Designing a minibinder for a Flammeovirga redoxin

The site on this target, a redoxin domain-containing protein from Flammeovirga, sets bulky aromatic side chains beside flexible, positively charged lysines. A binder has to cover the greasy rings without stranding the polar groups around them. All structures and binding effects here come from evaluating computer models of the interface, and none is measured.

Target sequence: MKTRLLFLVFYTVVSTLNAMQLHHSVIDTIRTEIEFITLDQLDSVVAKSSKKYVLLEVTATWCSPCVKDVMELVKRKKEFDALNVELVFLFEKNSKIQHIEKFVPPDFRSFIVNTKGKKPKQNMKEIGLKLFPDLDEFYYSWPLSHFALVDKNMDRLLHHDPVNDSTDILQKIEALKAL

Starting binder, 72 residues: MEYYVSYLTKEDLEELDATAESVYNPETDTYNVKLTVDGGPRDMVIFNEVPKEIVEEAKKQGVKVTSAYEEE

Every mutation is in the binder. Each variant is built on, and compared with, the best design so far, initially the starting binder.

1. Binder Y3 grazes target S64, L8 rests on target W62, and V37 lies against target W62 and W142. Claim: Y3P+L8I+V37L binds better than the starting design. Agree or disagree? Disagree; it is predicted to bind worse and is dropped. Its placement on the target is too uncertain to read contacts. Reshaping the side chains around W62 may spoil the fit, though the proline could also be responsible.

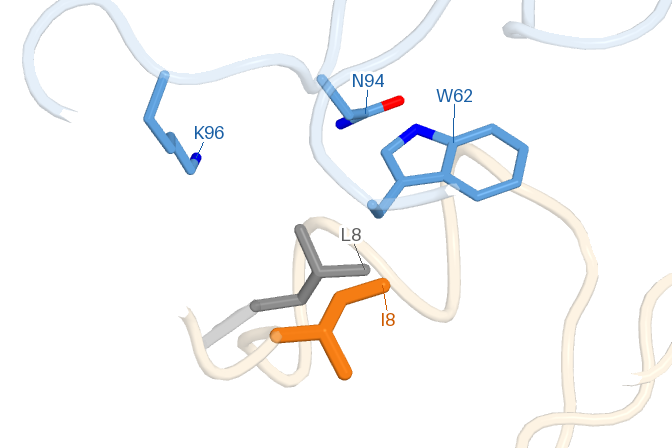
L8I, overlaid on the earlier pose, near target W62, N94 and K96, with the old side chain gray, the new one orange and target residues blue. Each close-up shows one of several predicted models, with close polar atoms joined by dashes; the text counts only contacts that most of the models share.

2. Binder L8 leans on target W62, D12 hydrogen-bonds to target N94 and forms a salt bridge with K96, and P41 has no lasting contact. Would L8D+D12L+P41R disrupt binding? Yes, predicted binding suffers, and the variant is discarded. No reliable arrangement emerges. Plausibly, a charge beside a tryptophan and a hydrocarbon beside a lysine are both mismatches.

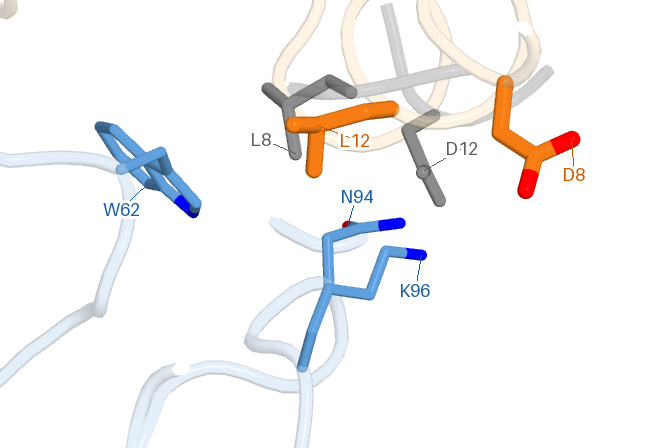
D12L and L8D, overlaid on the earlier pose, near target W62, N94 and K96.

3. Binder M1 makes no regular contact, while S6 touches target W62 and hydrogen-bonds to target H99. Is M1D+S6Y predicted to strengthen or weaken binding? Neither; predicted binding stays about the same, so the starting design remains. The modelled complex is uncertain, leaving it unclear how the much larger tyrosine would fit.

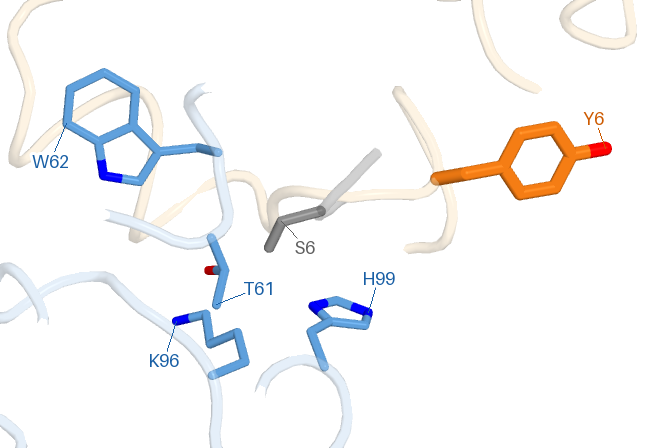
S6Y, overlaid on the earlier pose, near target T61, W62, K96 and H99.

4. Binder Y3 brushes target S64. In the binder's first helix, E15 pairs with target K93, hydrogen-bonds to N94 and touches P120, while L16 meets target W62, N94 and P120. Claim: Y3F+E15K+L16Q is the better binder. Agree or disagree? Disagree; computed binding is weaker, and the variant is set aside. Its contacts cannot be trusted, but lysine would likely repel target K93, and glutamine offers W62 a less greasy surface.

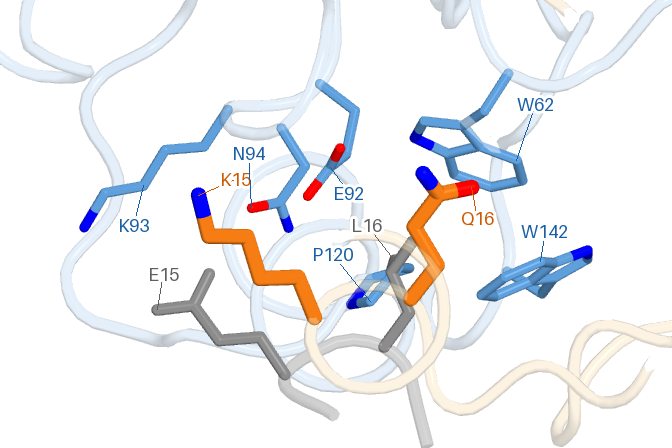
L16Q and E15K with target W62, K93, N94, P120 and W142.

5. Binder D12 and E15 form salt bridges with target K96 and K93, respectively, and both hydrogen-bond to target N94. Would D12E+E15L disrupt binding? Yes, the prediction is for poorer binding, and neither mutation is kept. The model finds no dependable placement. Losing the charge at position 15 is a likely cost, although the longer acid at 12 may contribute.

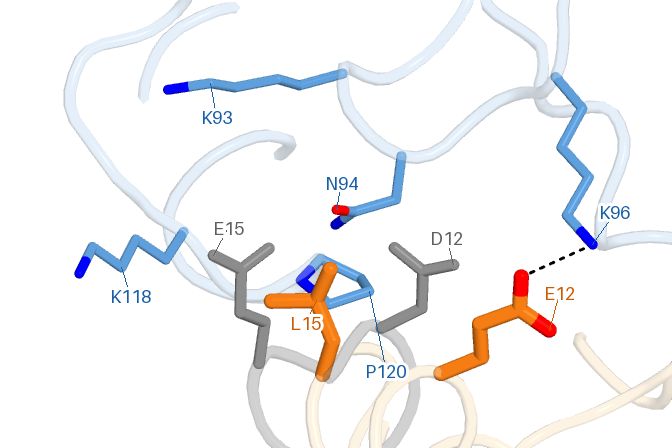
E15L and D12E with target K93, N94, K96, K118 and P120.

6. Neither K59, in the binder's second helix, nor S67, in its last strand, keeps in touch with the target. Is K59M+S67A predicted to strengthen or weaken binding? It is predicted to strengthen it greatly, and this becomes the best design so far. The binder shifts, and its A67 settles against target S64 while M59 stays out of contact. Binder Y4 gains target K102, binder L35 reaches target W62, and binder S6 hydrogen-bonds to the backbone of target T61. The small, nonpolar alanine may allow closer seating, but the two mutations' effects cannot be separated.

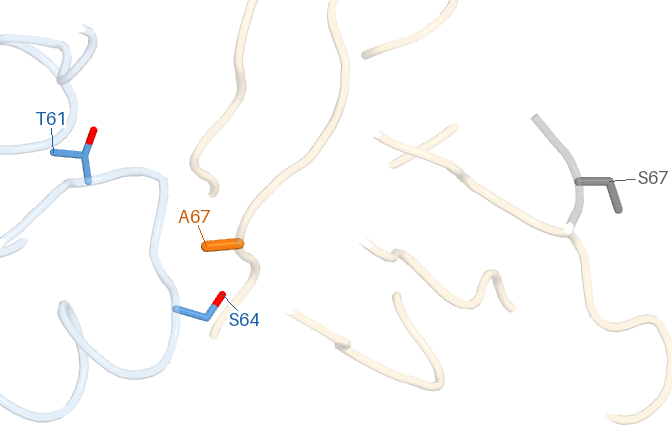
S67A near target T61 and S64, with the old binder overlaid on the new pose.

7. Binder L8 and M44 both lie against target W62, and E15 engages target K93, N94 and P120. Claim: L8M+E15D+M44I outperforms the best design so far. Agree or disagree? Agree, it is predicted to bind better, and all three mutations carry forward. Binder M8 touches target W62 and N94, D15 preserves the glutamate's interactions, and I44 meets target W142. Binder P41 and R42 pick up contacts along target E137, F138 and S141. Some are lost, including binder S6's bond to target T61 and binder D12's to target N94. The gain may come from adjusting shape while keeping each position greasy or acidic as before.

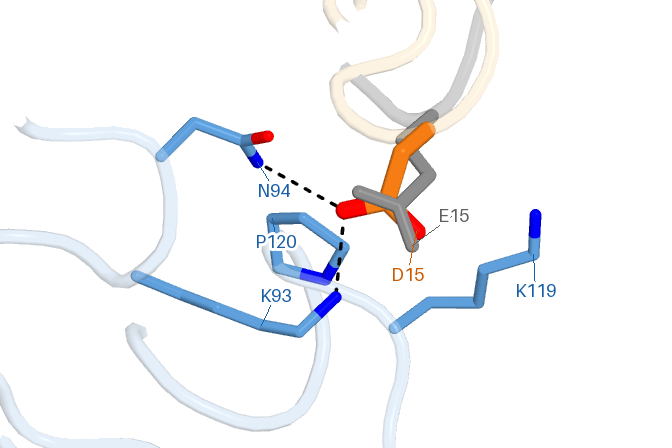
E15D with target K93, N94, K119 and P120.

8. Binder T66 only skims target W62, and E70, in the tail, has no stable partner. Would T66S+E70F disrupt binding? Yes, modelled binding weakens, so the variant is passed over. S66 still skims W62, and F70 finds nothing to cover. The binder moves, gaining a backbone hydrogen bond between its A68 and target S64 but losing the contacts of its M8 with target N94 and its P41 with target E137 and S141. Those losses may outweigh the new bond.

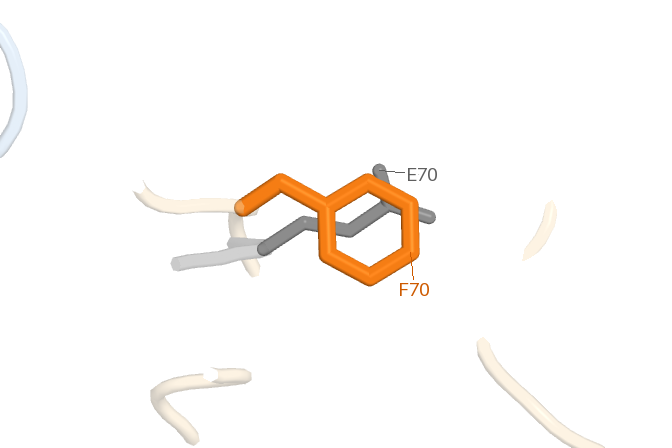
E70F, with no target residue close enough to draw.

9. Binder S22 has no sustained contact, while T66 and A68 lightly touch target W62 and S64, respectively. Is S22T+T66S+A68P predicted to strengthen or weaken binding? It is predicted to weaken it sharply and is rejected. No trustworthy complex results. Proline lacks a backbone NH and fits poorly in most strands, so it may distort the binder's last strand.

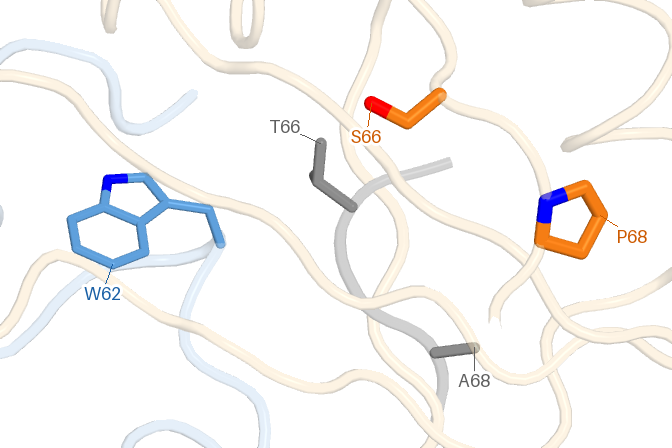
T66S and A68P, overlaid on the earlier pose, near target W62.

10. Binder F47 makes glancing contact with target S64, as T66 does with target W62. Claim: F47E+T66S improves on the best design so far. Agree or disagree? Disagree; it is expected to bind worse and goes no further. E47 hydrogen-bonds to target S64, and S66 still brushes W62. However, binder I46 loses target W62 and binder M8 loses target N94, suggesting that an exposed hydrogen bond does not repay looser packing.

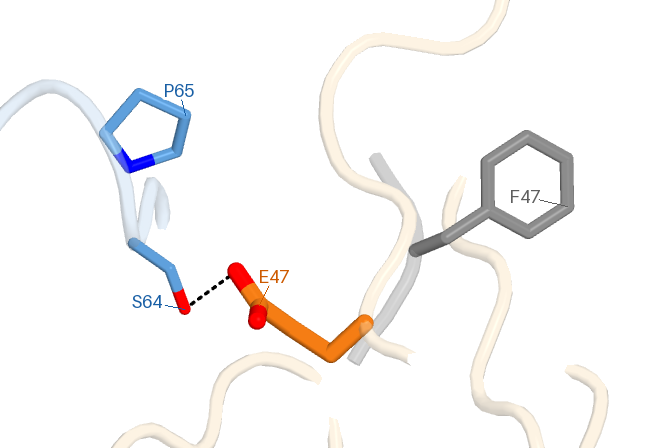
F47E with target S64 and P65.

11. Binder M8 lies across target W62 and N94, and D12 pairs with target K96. Would M8Q+D12R disrupt binding? Yes, severely in the prediction, and the variant is abandoned. Its position on the target is unresolved. Arginine probably turns attraction to K96 into repulsion, while glutamine puts a polar amide beside the tryptophan.

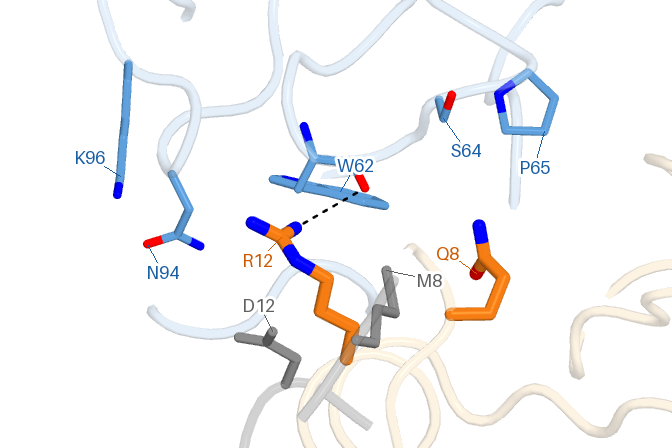
D12R and M8Q with target W62, S64, P65, N94 and K96.

12. Binder I54, in the second helix, makes no consistent contact, while T66 and A68 graze target W62 and S64. Is I54L+T66S+A68P predicted to strengthen or weaken binding? It is predicted to weaken it greatly, so nothing is retained. Again the complex is poorly defined. The shared result with variant 9 casts suspicion on T66S+A68P more than on the accompanying mutations.

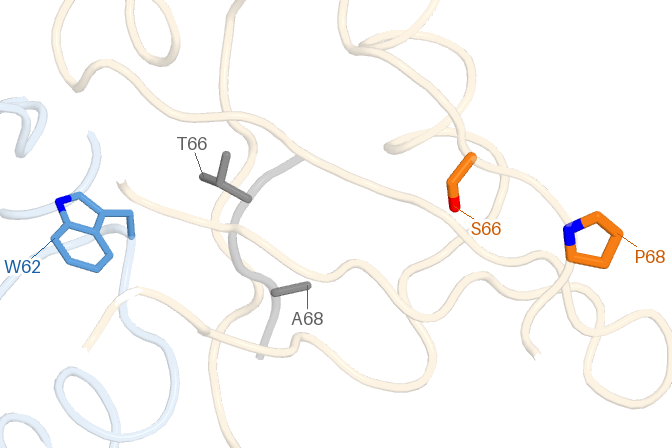
A68P and T66S, overlaid on the earlier pose, near target W62.

13. Binder T66 and A68 sit at the fringes of target W62 and S64, and tail residue E71 has no regular partner. Claim: T66S+A68P+E71P beats the best design so far. Agree or disagree? Disagree; predicted binding is far worse, and the variant is dropped. None of the new residues holds a contact. The binder shifts, bringing its V45 against target C63 and S64 and its L16 against target N94, while its M8 leaves N94 and its P41 leaves target E137 and S141. A distorted last strand again seems plausible.

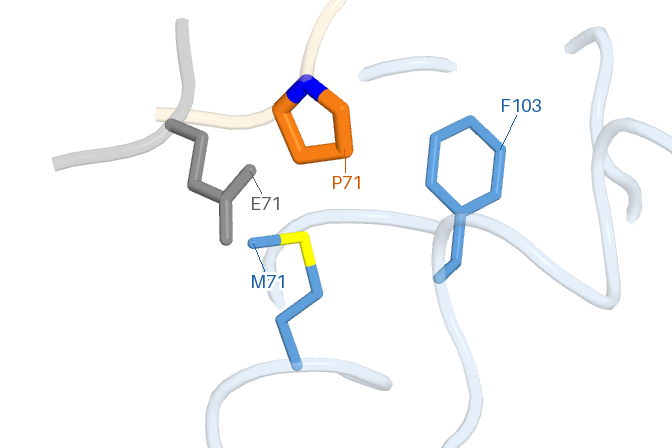
E71P with target M71 and F103.

14. Binder K64, in the last strand, and E71 lack steady contacts, and T66 skims target W62. Would K64F+T66S+E71P disrupt binding? No, it is predicted to enhance binding and becomes the best design so far. F64 and P71 stay clear of the target, S66 still skims W62, and binder S6 regains its hydrogen bond to the backbone of target T61. The mutated residues' contacts do not explain the gain. Since T66S and E71P are tolerated here, A68P is the likeliest liability in variants 9, 12 and 13.

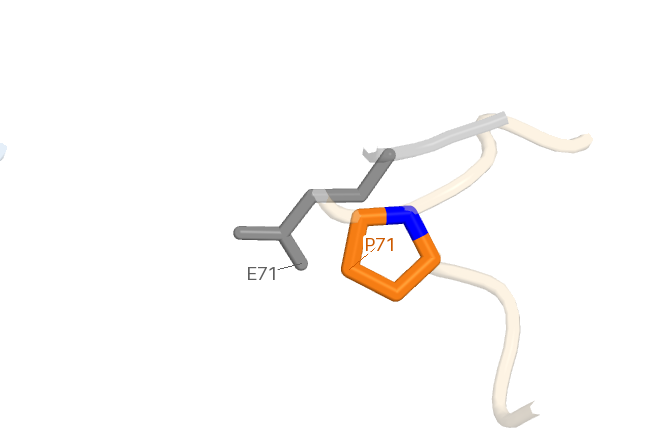
E71P, with no target residue near enough to show.

15. Binder D12 pairs with target K96, I46 nestles against target W62 and C63, and E72 rests on target K75. Is D12E+I46L+E72R predicted to strengthen or weaken binding? It is predicted to weaken it greatly and is not kept. E12 preserves the salt bridge, and binder Y7 gains a backbone hydrogen bond to target K96, but L46 and R72 lose hold of the target. Leucine's different branching may fit poorly, and arginine may be repelled by target K75.

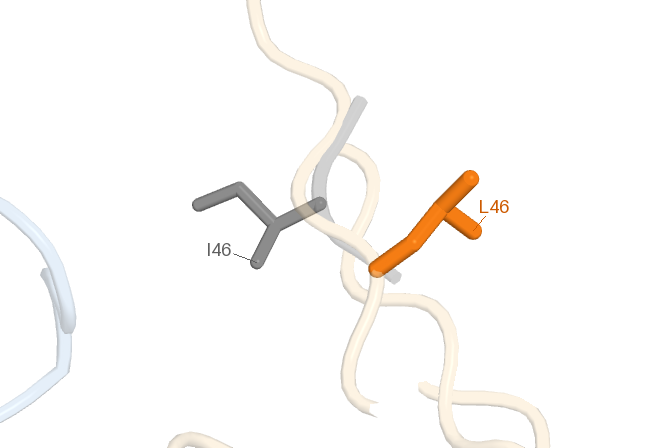
I46L, with the old binder overlaid on the new pose and no target residue close enough to draw.

The best design overall is variant 14, which carries L8M+E15D+M44I+K59M+K64F+T66S+S67A+E71P. It is predicted to bind far better than the start, with a confidently modelled interface.

Final sequence: MEYYVSYMTKEDLEDLDATAESVYNPETDTYNVKLTVDGGPRDIVIFNEVPKEIVEEAMKQGVFVSAAYEPE

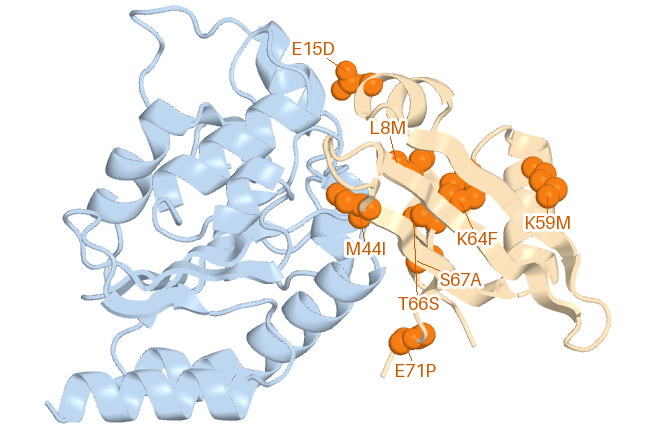
The final complex, with the target pale blue, the binder pale orange and side chains that differ from the start as orange spheres.

The predictions favor a hydrophobic cradle for target W62, built from binder M8, L16, L35, V37, I44 and I46, with L16, V37 and I44 also covering target W142. Around it they favor acids facing lysines: binder D12 with target K96, D15 with target K93 and K119, and D38 with target K121. At the edges, binder Y4 covers target K102 and F103, and binder S6 hydrogen-bonds to the backbone of target T61. Target S64 takes a hydrogen bond from binder N48 and sits against the small A67 and the aromatic Y69.

Because the mutations came in groups, the cautions are inferences. The predictions disfavor polar side chains at binder positions 8 and 16, loss or reversal of negative charge at 12, 15 and 72, and proline at 68. Even swaps among leucine, isoleucine and valine at 8, 37 and 46 appear in variants with weaker predicted binding, so the cradle seems to need the proper shape as well as greasiness.